Mutations in a minibinder against a homeodomain phBC6A51-type protein

The target is a homeodomain phBC6A51-type domain-containing protein from Actinomycetota, and the sequence used may be one domain of it. Its binding site is a largely helical surface where nonpolar side chains are bordered by charged and polar ones.

Target sequence: MTISNVKIINMEEIKPDNKDFRIAELHVEGLSNPQIADALGINRSTVYRRLQTPQCKAVVNEIRNIYHNSLIARLHNLASKVITAYEKKVLDGDVTAGELNGFLRVLSNLFIKDTTMYEFENPEIVSYVQFQRDLDVTPVERFKNGEKEQF

Starting sequence of the 67-residue binder: SSSSFDKETYRELMEEIREIRRDVLSSSSSSSSEEDEEFYRYIFYALRILEKALRNLYRSLEDDDDD

The predicted pose of the binder on its target:
Amino acid sequence: MTISNVKIINMEEIKPDNKDFRIAELHVEGLSNPQIADALGINRSTVYRRLQTPQCKAVVNEIRNIYHNSLIARLHNLASKVITAYEKKVLDGDVTAGELNGFLRVLSNLFIKDTTMYEFENPEIVSYVQFQRDLDVTPVERFKNGEKEQF
Amino acid sequence: SSSSFDKETYRELMEEIREIRRDVLSSSSSSSSEEDEEFYRYIFYALRILEKALRNLYRSLEDDDDD
């Protein structure tokens, strides 16, 4: 008879629900537990308890990973623009090829050591977070990689 | 086309660096994990390298006035 109670608890701990996603999103935005409770119309103790659960922590982590990968992409785009500027100055004779090669070595060492994008631990959570954010903005760009993965 | 590196392009790229730096500062204040701190340190270091490169290229623009 006591086993059924354990199974009920385990089902609640298996995956995040919509409340976990909303709490985690506001938490990452910097709202305090009372502010989150007020915004969602729930008790402060519920916010605190949910934030301690593994599933809510997983949502928080994936939201941060999405943000970190966006920063990496912006950094790579910026680096590409700087490389293009260097190449133009070399062609104009204003900068030597040796100076460009020196800069490229610095970038190469940087990219080898620390350019790996964060891997998502739970792609279902990531998909849900991205879907919820699409409800707030204009239509989202299509997934080309997702199409390749379905093959 | 004639997309050369000029003072306007320098200004635009420096503003992009400043925007990324601002966003990283905002994120770092909401996180305290060691992995996140190492990630933010990496981003700041990379931004510093790119900023130095842009400043070197900007000096080249000033030297080109000798024609």

The binder's first helix runs along target Tyr67, Leu71, Arg74, Leu78 and Lys81. Its second spans the surface from target His68 to Lys89, covering Leu75, Val82, Phe103 and Leu110. All structures and outcomes here are computed, and none comes from experiment. Each mutant is made from and compared with the baseline, the best design up to that point.

1. Methionine in place of binder Leu54 leaves predicted binding about the same. Both side chains rest against target Val82, which suggests that this spot accepts either nonpolar shape. Elsewhere, binder Ser30 loses its backbone hydrogen bond to target Arg64 at no evident cost. The starting design remains the baseline.

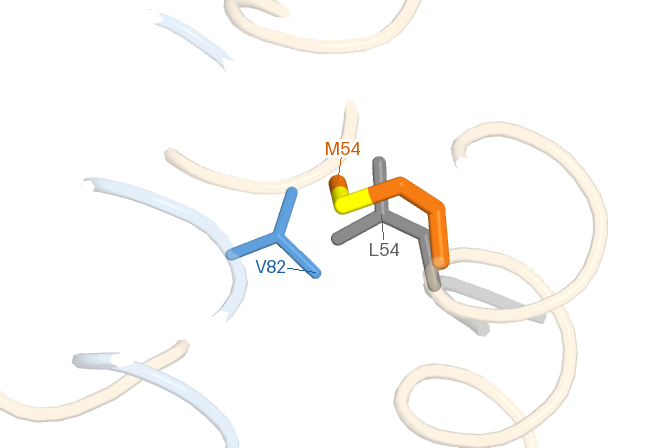
Methionine (orange) in place of binder Leu54 (gray) is shown with target Val82 (blue). Only one of the repeated predictions is pictured each time, with dashes for its possible hydrogen bonds; the description keeps to bonds found in a majority of the models.

2. Phenylalanine in place of binder Leu13 is computed to be neutral. Leucine contacts target Lys81 from the first helix, and the larger ring reaches Leu78 as well. The added contact brings no clear advantage, so the mutation is not kept.

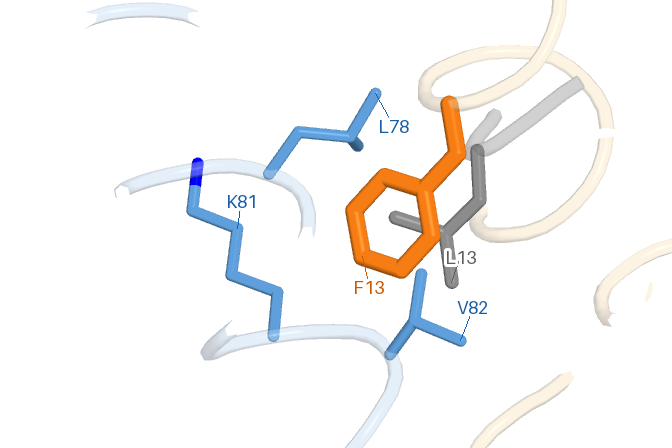
Phenylalanine in place of binder Leu13 is shown with target Leu78, Lys81 and Val82.

3. Aspartate in place of binder Glu35 has little predicted effect. Either acid only grazes target Tyr118 from the second helix, so shortening the side chain probably changes little that matters. The baseline stands.

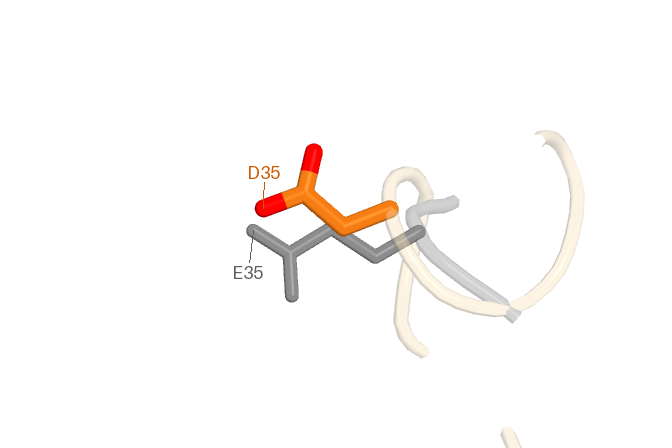
Aspartate in place of binder Glu35 is shown with no target residue near enough to draw.

4. A mutant with valine in place of binder Leu13, leucine in place of Glu35 and leucine in place of Ala46 underperforms in silico. Val13 still meets target Lys81, while Leu35 has no lasting contact. Leu46 keeps alanine's contacts with target Leu75 and Leu110 and adds Phe111, and binder Ser30 loses its bond to target Arg64. Extra bulk at position 46 may crowd the second helix against the target, but the mutations are not tested separately. None is kept.

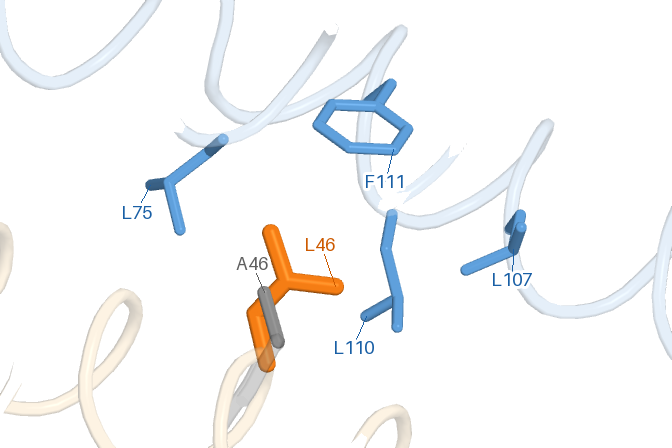
Leucine in place of binder Ala46 is shown with target Leu75, Leu107, Leu110 and Phe111.

5. With glutamate in place of binder Asp23, predicted binding is essentially unchanged. The longer acid preserves the salt bridge with target Arg74 and the backbone hydrogen bond to Tyr67, so the exact length seems unimportant. A few contacts shift elsewhere, including a new hydrogen bond from binder Ser4 to target Lys88. Aspartate stays.

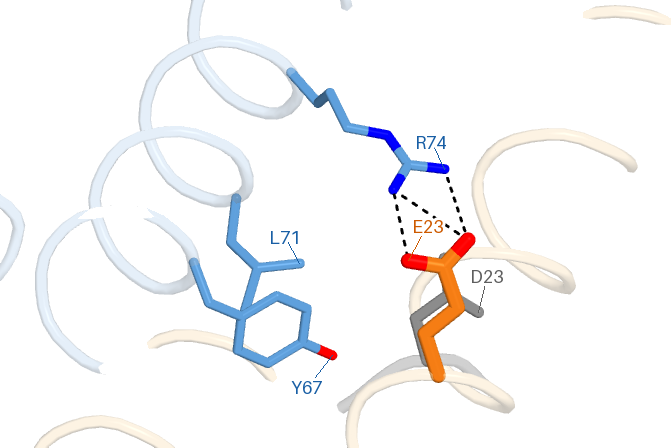
Glutamate in place of binder Asp23 is shown with target Tyr67, Leu71 and Arg74.

6. Glutamine in place of binder Ser30, glycine in place of Asn56 and tyrosine in place of Leu61 together perform like the baseline in silico. Position 30 trades its backbone hydrogen bond with target Arg64 for a bond to the backbone of Gly30. Position 56 gives up a faint contact with target Tyr86, and position 61 still only brushes Lys89. These peripheral positions appear tolerant, although opposing effects could cancel. The set is not adopted.

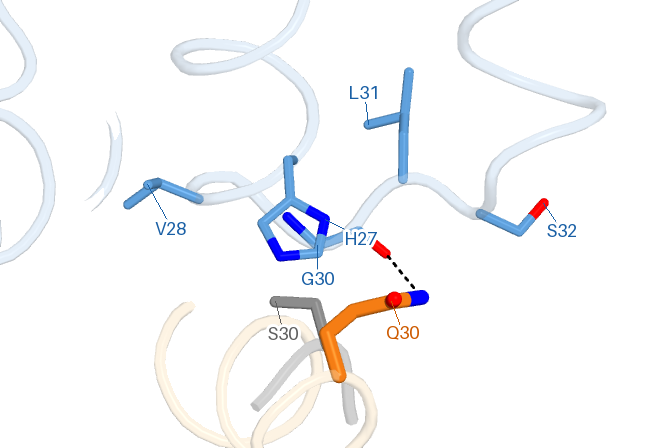
Glutamine in place of binder Ser30 is shown with target His27, Val28, Gly30, Leu31 and Ser32.

7. Alanine in place of binder Ser27 is predicted to stabilize the complex. Serine lies against target Tyr67 and hydrogen-bonds to it, whereas alanine keeps only the packing. Alanine favors helix formation and has no hydroxyl to strip of water, which may outweigh the lost bond beside an aromatic ring. This mutant becomes the baseline, and Ala27 is carried forward.

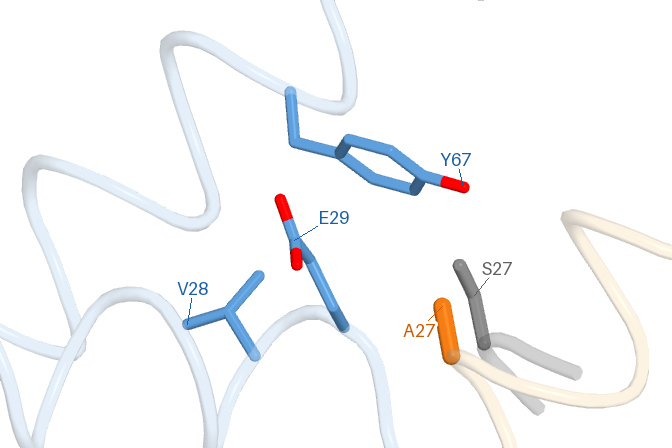
Alanine in place of binder Ser27 is shown with target Val28, Glu29 and Tyr67.

8. Predicted binding is weaker with arginine in place of binder Tyr42. From the second helix, tyrosine contacts target Leu75, Leu110 and Asp114. Arginine forms a salt bridge with Asp114 but leaves both leucines. The charge pair apparently cannot make up for the ring's coverage of nonpolar surface, and Tyr42 is retained.

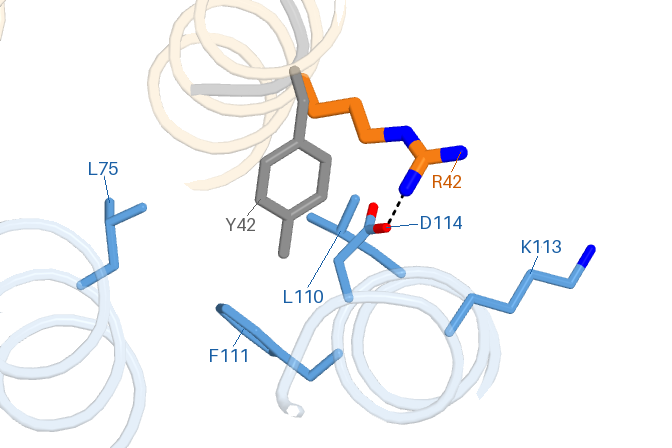
Arginine in place of binder Tyr42 is shown with target Leu75, Leu110, Phe111, Lys113 and Asp114.

9. Alanine in place of binder Ser60 is computed to be unfavorable. Serine hydrogen-bonds to target Lys89 near the end of the second helix, while alanine merely skims Asp94. Binder Ser30 also loses its bond to target Arg64. Unlike the same substitution beside target Tyr67, this one deprives a charged group of a polar partner, which may explain the different result. Serine stays.

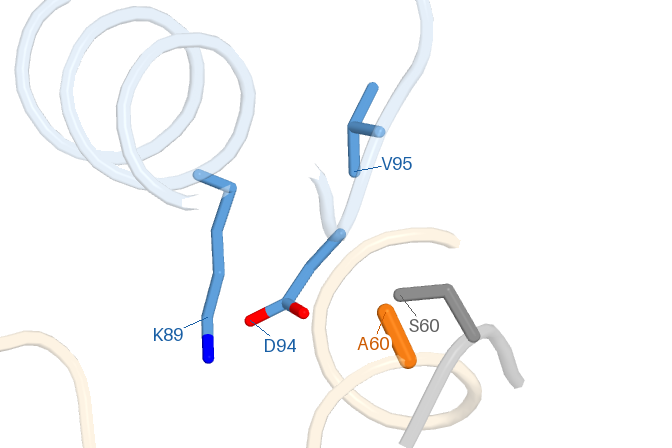
Alanine in place of binder Ser60 is shown with target Lys89, Asp94 and Val95.

10. Lysine in place of binder Asp36 is predicted to destabilize the complex greatly. In the current baseline, this aspartate forms a salt bridge with target Arg64 and lies against His68. Lysine loses both interactions and, although it reaches target Tyr118, puts a positive charge near Arg64. Turning attraction into repulsion is the likely cause, and the mutation is rejected.

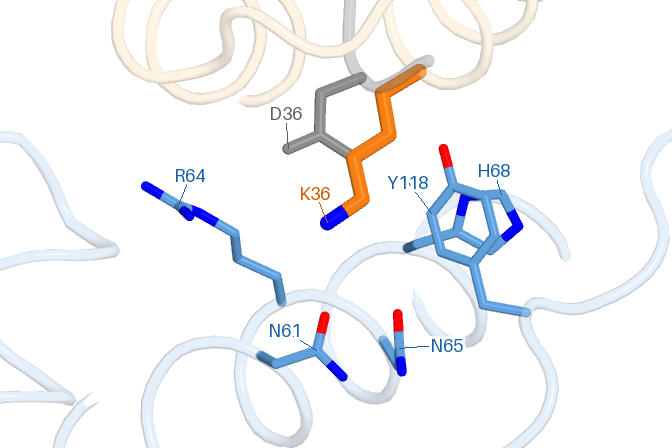
Lysine in place of binder Asp36 is shown with target Asn61, Arg64, Asn65, His68 and Tyr118.

11. Serine in place of binder Ile17 makes no clear difference to predicted binding. Isoleucine sits against target Leu78, which the small polar serine hardly reaches. Binder Glu16 and Leu50 also contact that leucine, perhaps making the isoleucine's share dispensable. The baseline keeps Ile17.

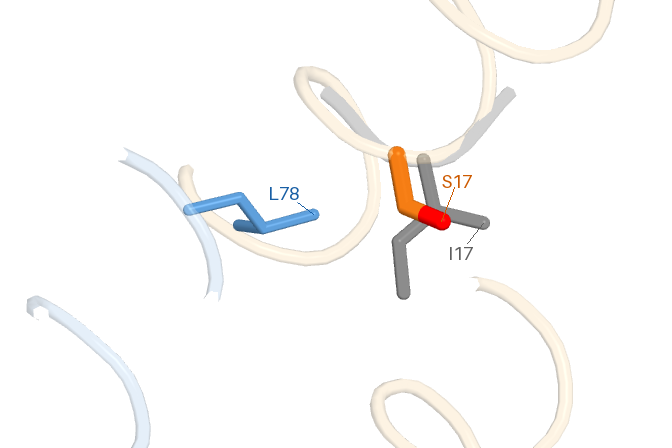
Serine in place of binder Ile17 is shown with target Leu78.

12. With tryptophan in place of binder Leu57, predicted binding is much weaker. Both residues contact target Ala85, Tyr86 and Lys89, so the local partners do not explain the drop. Nearby, however, binder Phe5 parts from target Ala85 and binder Leu50 from target Val82. The bulky indole may disturb the surrounding fit, despite a new backbone hydrogen bond from binder Ala53 to target Tyr86. Leucine is retained.

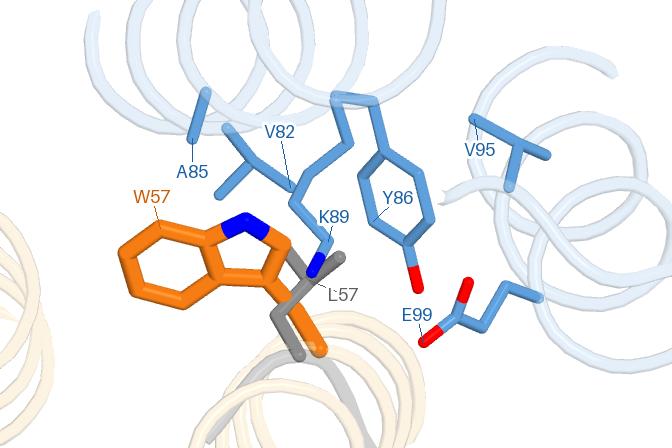
Tryptophan in place of binder Leu57 is shown with target Val82, Ala85, Tyr86, Lys89, Val95 and Glu99.

13. Glycine in place of binder Ser3, arginine in place of Ser26 and glutamate in place of Tyr45 have a neutral predicted effect overall. Loop position 3, previously without a stable partner, gains a backbone hydrogen bond to target Lys88. Position 26 exchanges a hydrogen bond to the backbone of target Glu29 for packing against Glu29 and Gly30. Glu45 gives up most of tyrosine's contact with target Leu110. Gains and losses may balance, and the baseline is unchanged.

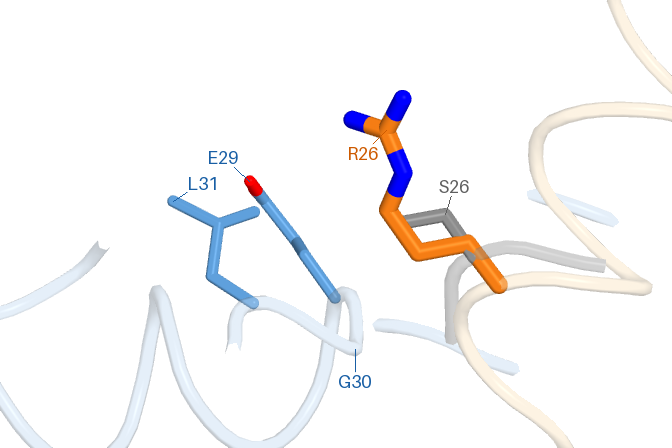
Arginine in place of binder Ser26 is shown with target Glu29, Gly30 and Leu31.

14. For alanine in place of binder Ser29, histidine in place of Tyr40 and proline in place of Ile49, the predicted effect is negative. Position 29 loses only a marginal contact with target Gly30, but His40 lacks tyrosine's hydrogen bond and close packing with target His68. Pro49 still meets target Val106 and Leu110, although proline has no backbone amide hydrogen and tends to bend helices. The salt bridge from binder Glu16 to target Lys81 also disappears. Either His40 or Pro49 could plausibly be responsible, and the whole set is dropped.

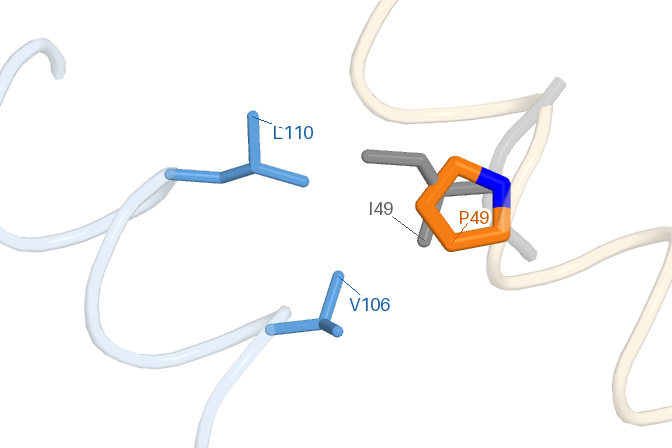
Proline in place of binder Ile49 is shown with target Val106 and Leu110.

15. Aspartate in place of binder Ile43 is computed to be strongly unfavorable. Isoleucine only lightly contacts target Leu75. Aspartate hydrogen-bonds to target His68, but sets its charge against Leu75 and near the likewise negative Asp114. Binder Phe39 also loses contact with target Leu71 and Ile72. Repulsion and partial burial of a charge probably outweigh the new bond, so even a lightly engaged position can be sensitive. Ile43 stays.

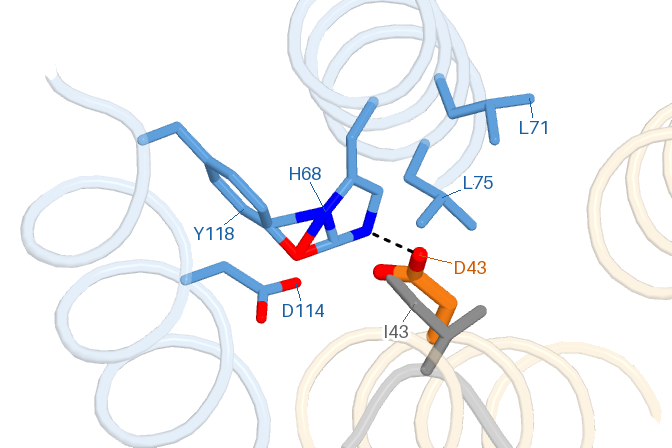
Aspartate in place of binder Ile43 is shown with target His68, Leu71, Leu75, Asp114 and Tyr118.

16. A mutant with glutamate in place of binder Ser31, lysine in place of Phe39 and tryptophan in place of Leu50 underperforms severely in silico. It cannot be placed reliably on the target, so its contacts are unknown. In the baseline, loop residue Ser31 only grazes target Arg64. Phe39, however, nestles among target His68, Leu71, Ile72 and Tyr118, and Leu50 among target Leu78, Ala79, Val82 and Phe103. Charging the first patch or overfilling the second could disrupt the interface, although no single mutation can be blamed. None is kept.

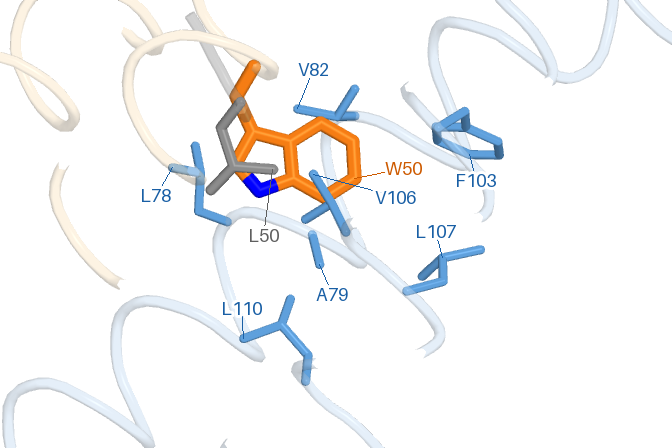
Tryptophan in place of binder Leu50 is shown with target residues including Leu78, Ala79, Val82 and Phe103.

17. With tyrosine in place of binder Phe5, glutamate in place of Tyr45 and lysine in place of Asp64, predicted binding is stronger. The ring at position 5 moves from target Ala85 and Lys89 to Lys88. Position 45 leaves target Leu110, and loop position 64 has no lasting contact before or after. Target Lys89 loses its hydrogen bond with binder Ser60 but gains a salt bridge with binder Asp6 and packing from Tyr58. Binder Tyr42 adds a hydrogen bond to target Asp114. These rearrangements may account for the gain, which cannot be assigned to one mutation. All three are carried forward.

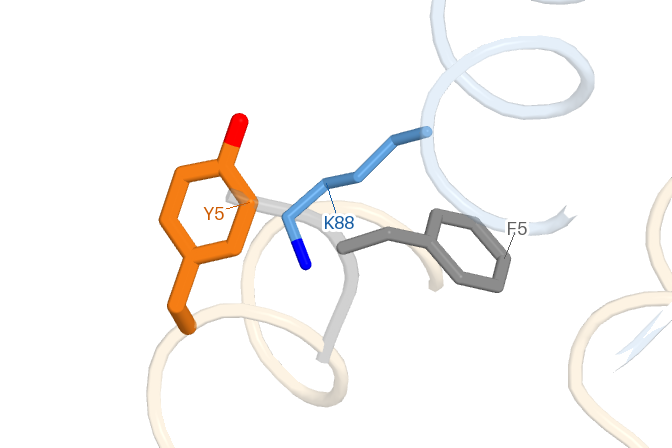
Tyrosine in place of binder Phe5 is shown with target Lys88, with the old binder laid onto the new pose.

Mutant 17 is the best design overall, combining Ala27 with Tyr5, Glu45 and Lys64. It outperforms the starting design in silico, and its interface is predicted with confidence.

Final sequence: SSSSYDKETYRELMEEIREIRRDVLSASSSSSSEEDEEFYRYIFEALRILEKALRNLYRSLEDKDDD

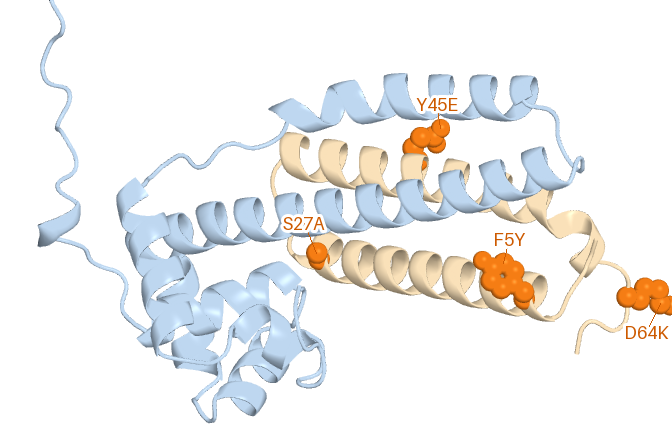
The final complex is shown with the target in pale blue, the binder in pale orange and the side chains that differ from the start as orange spheres.

The predictions favor a binder whose second helix covers the target's nonpolar surface with well-fitted hydrophobic side chains. Binder Phe39 lies against target Leu71 and Ile72, Tyr42 against Leu75 and Leu110, Leu50 against Leu78, Val82 and Phe103, and Leu57 against Ala85 and Tyr86. Alanine is preferred to serine at binder position 27, beside target Tyr67, and may also suit position 46.

Around this core, the favored models pair the target's basic residues with acids: binder Asp36 with Arg64, Asp23 (or glutamate) with Arg74, and Glu16 with Lys81. Target Lys89 appears to benefit from a polar partner, whether binder Ser60 or Asp6. Binder positions 13, 17, 35 and 54 tolerate the single mutations tried.

The predictions argue against a positive charge at binder position 36, an acid at 43, arginine at 42 and tryptophan at 57. Leucine at 46, proline at 49, histidine at 40, lysine at 39 and tryptophan at 50 are also suspect, although they are tested only in combinations. A new hydrogen bond or salt bridge is not expected to help if it comes at the expense of the core's nonpolar packing.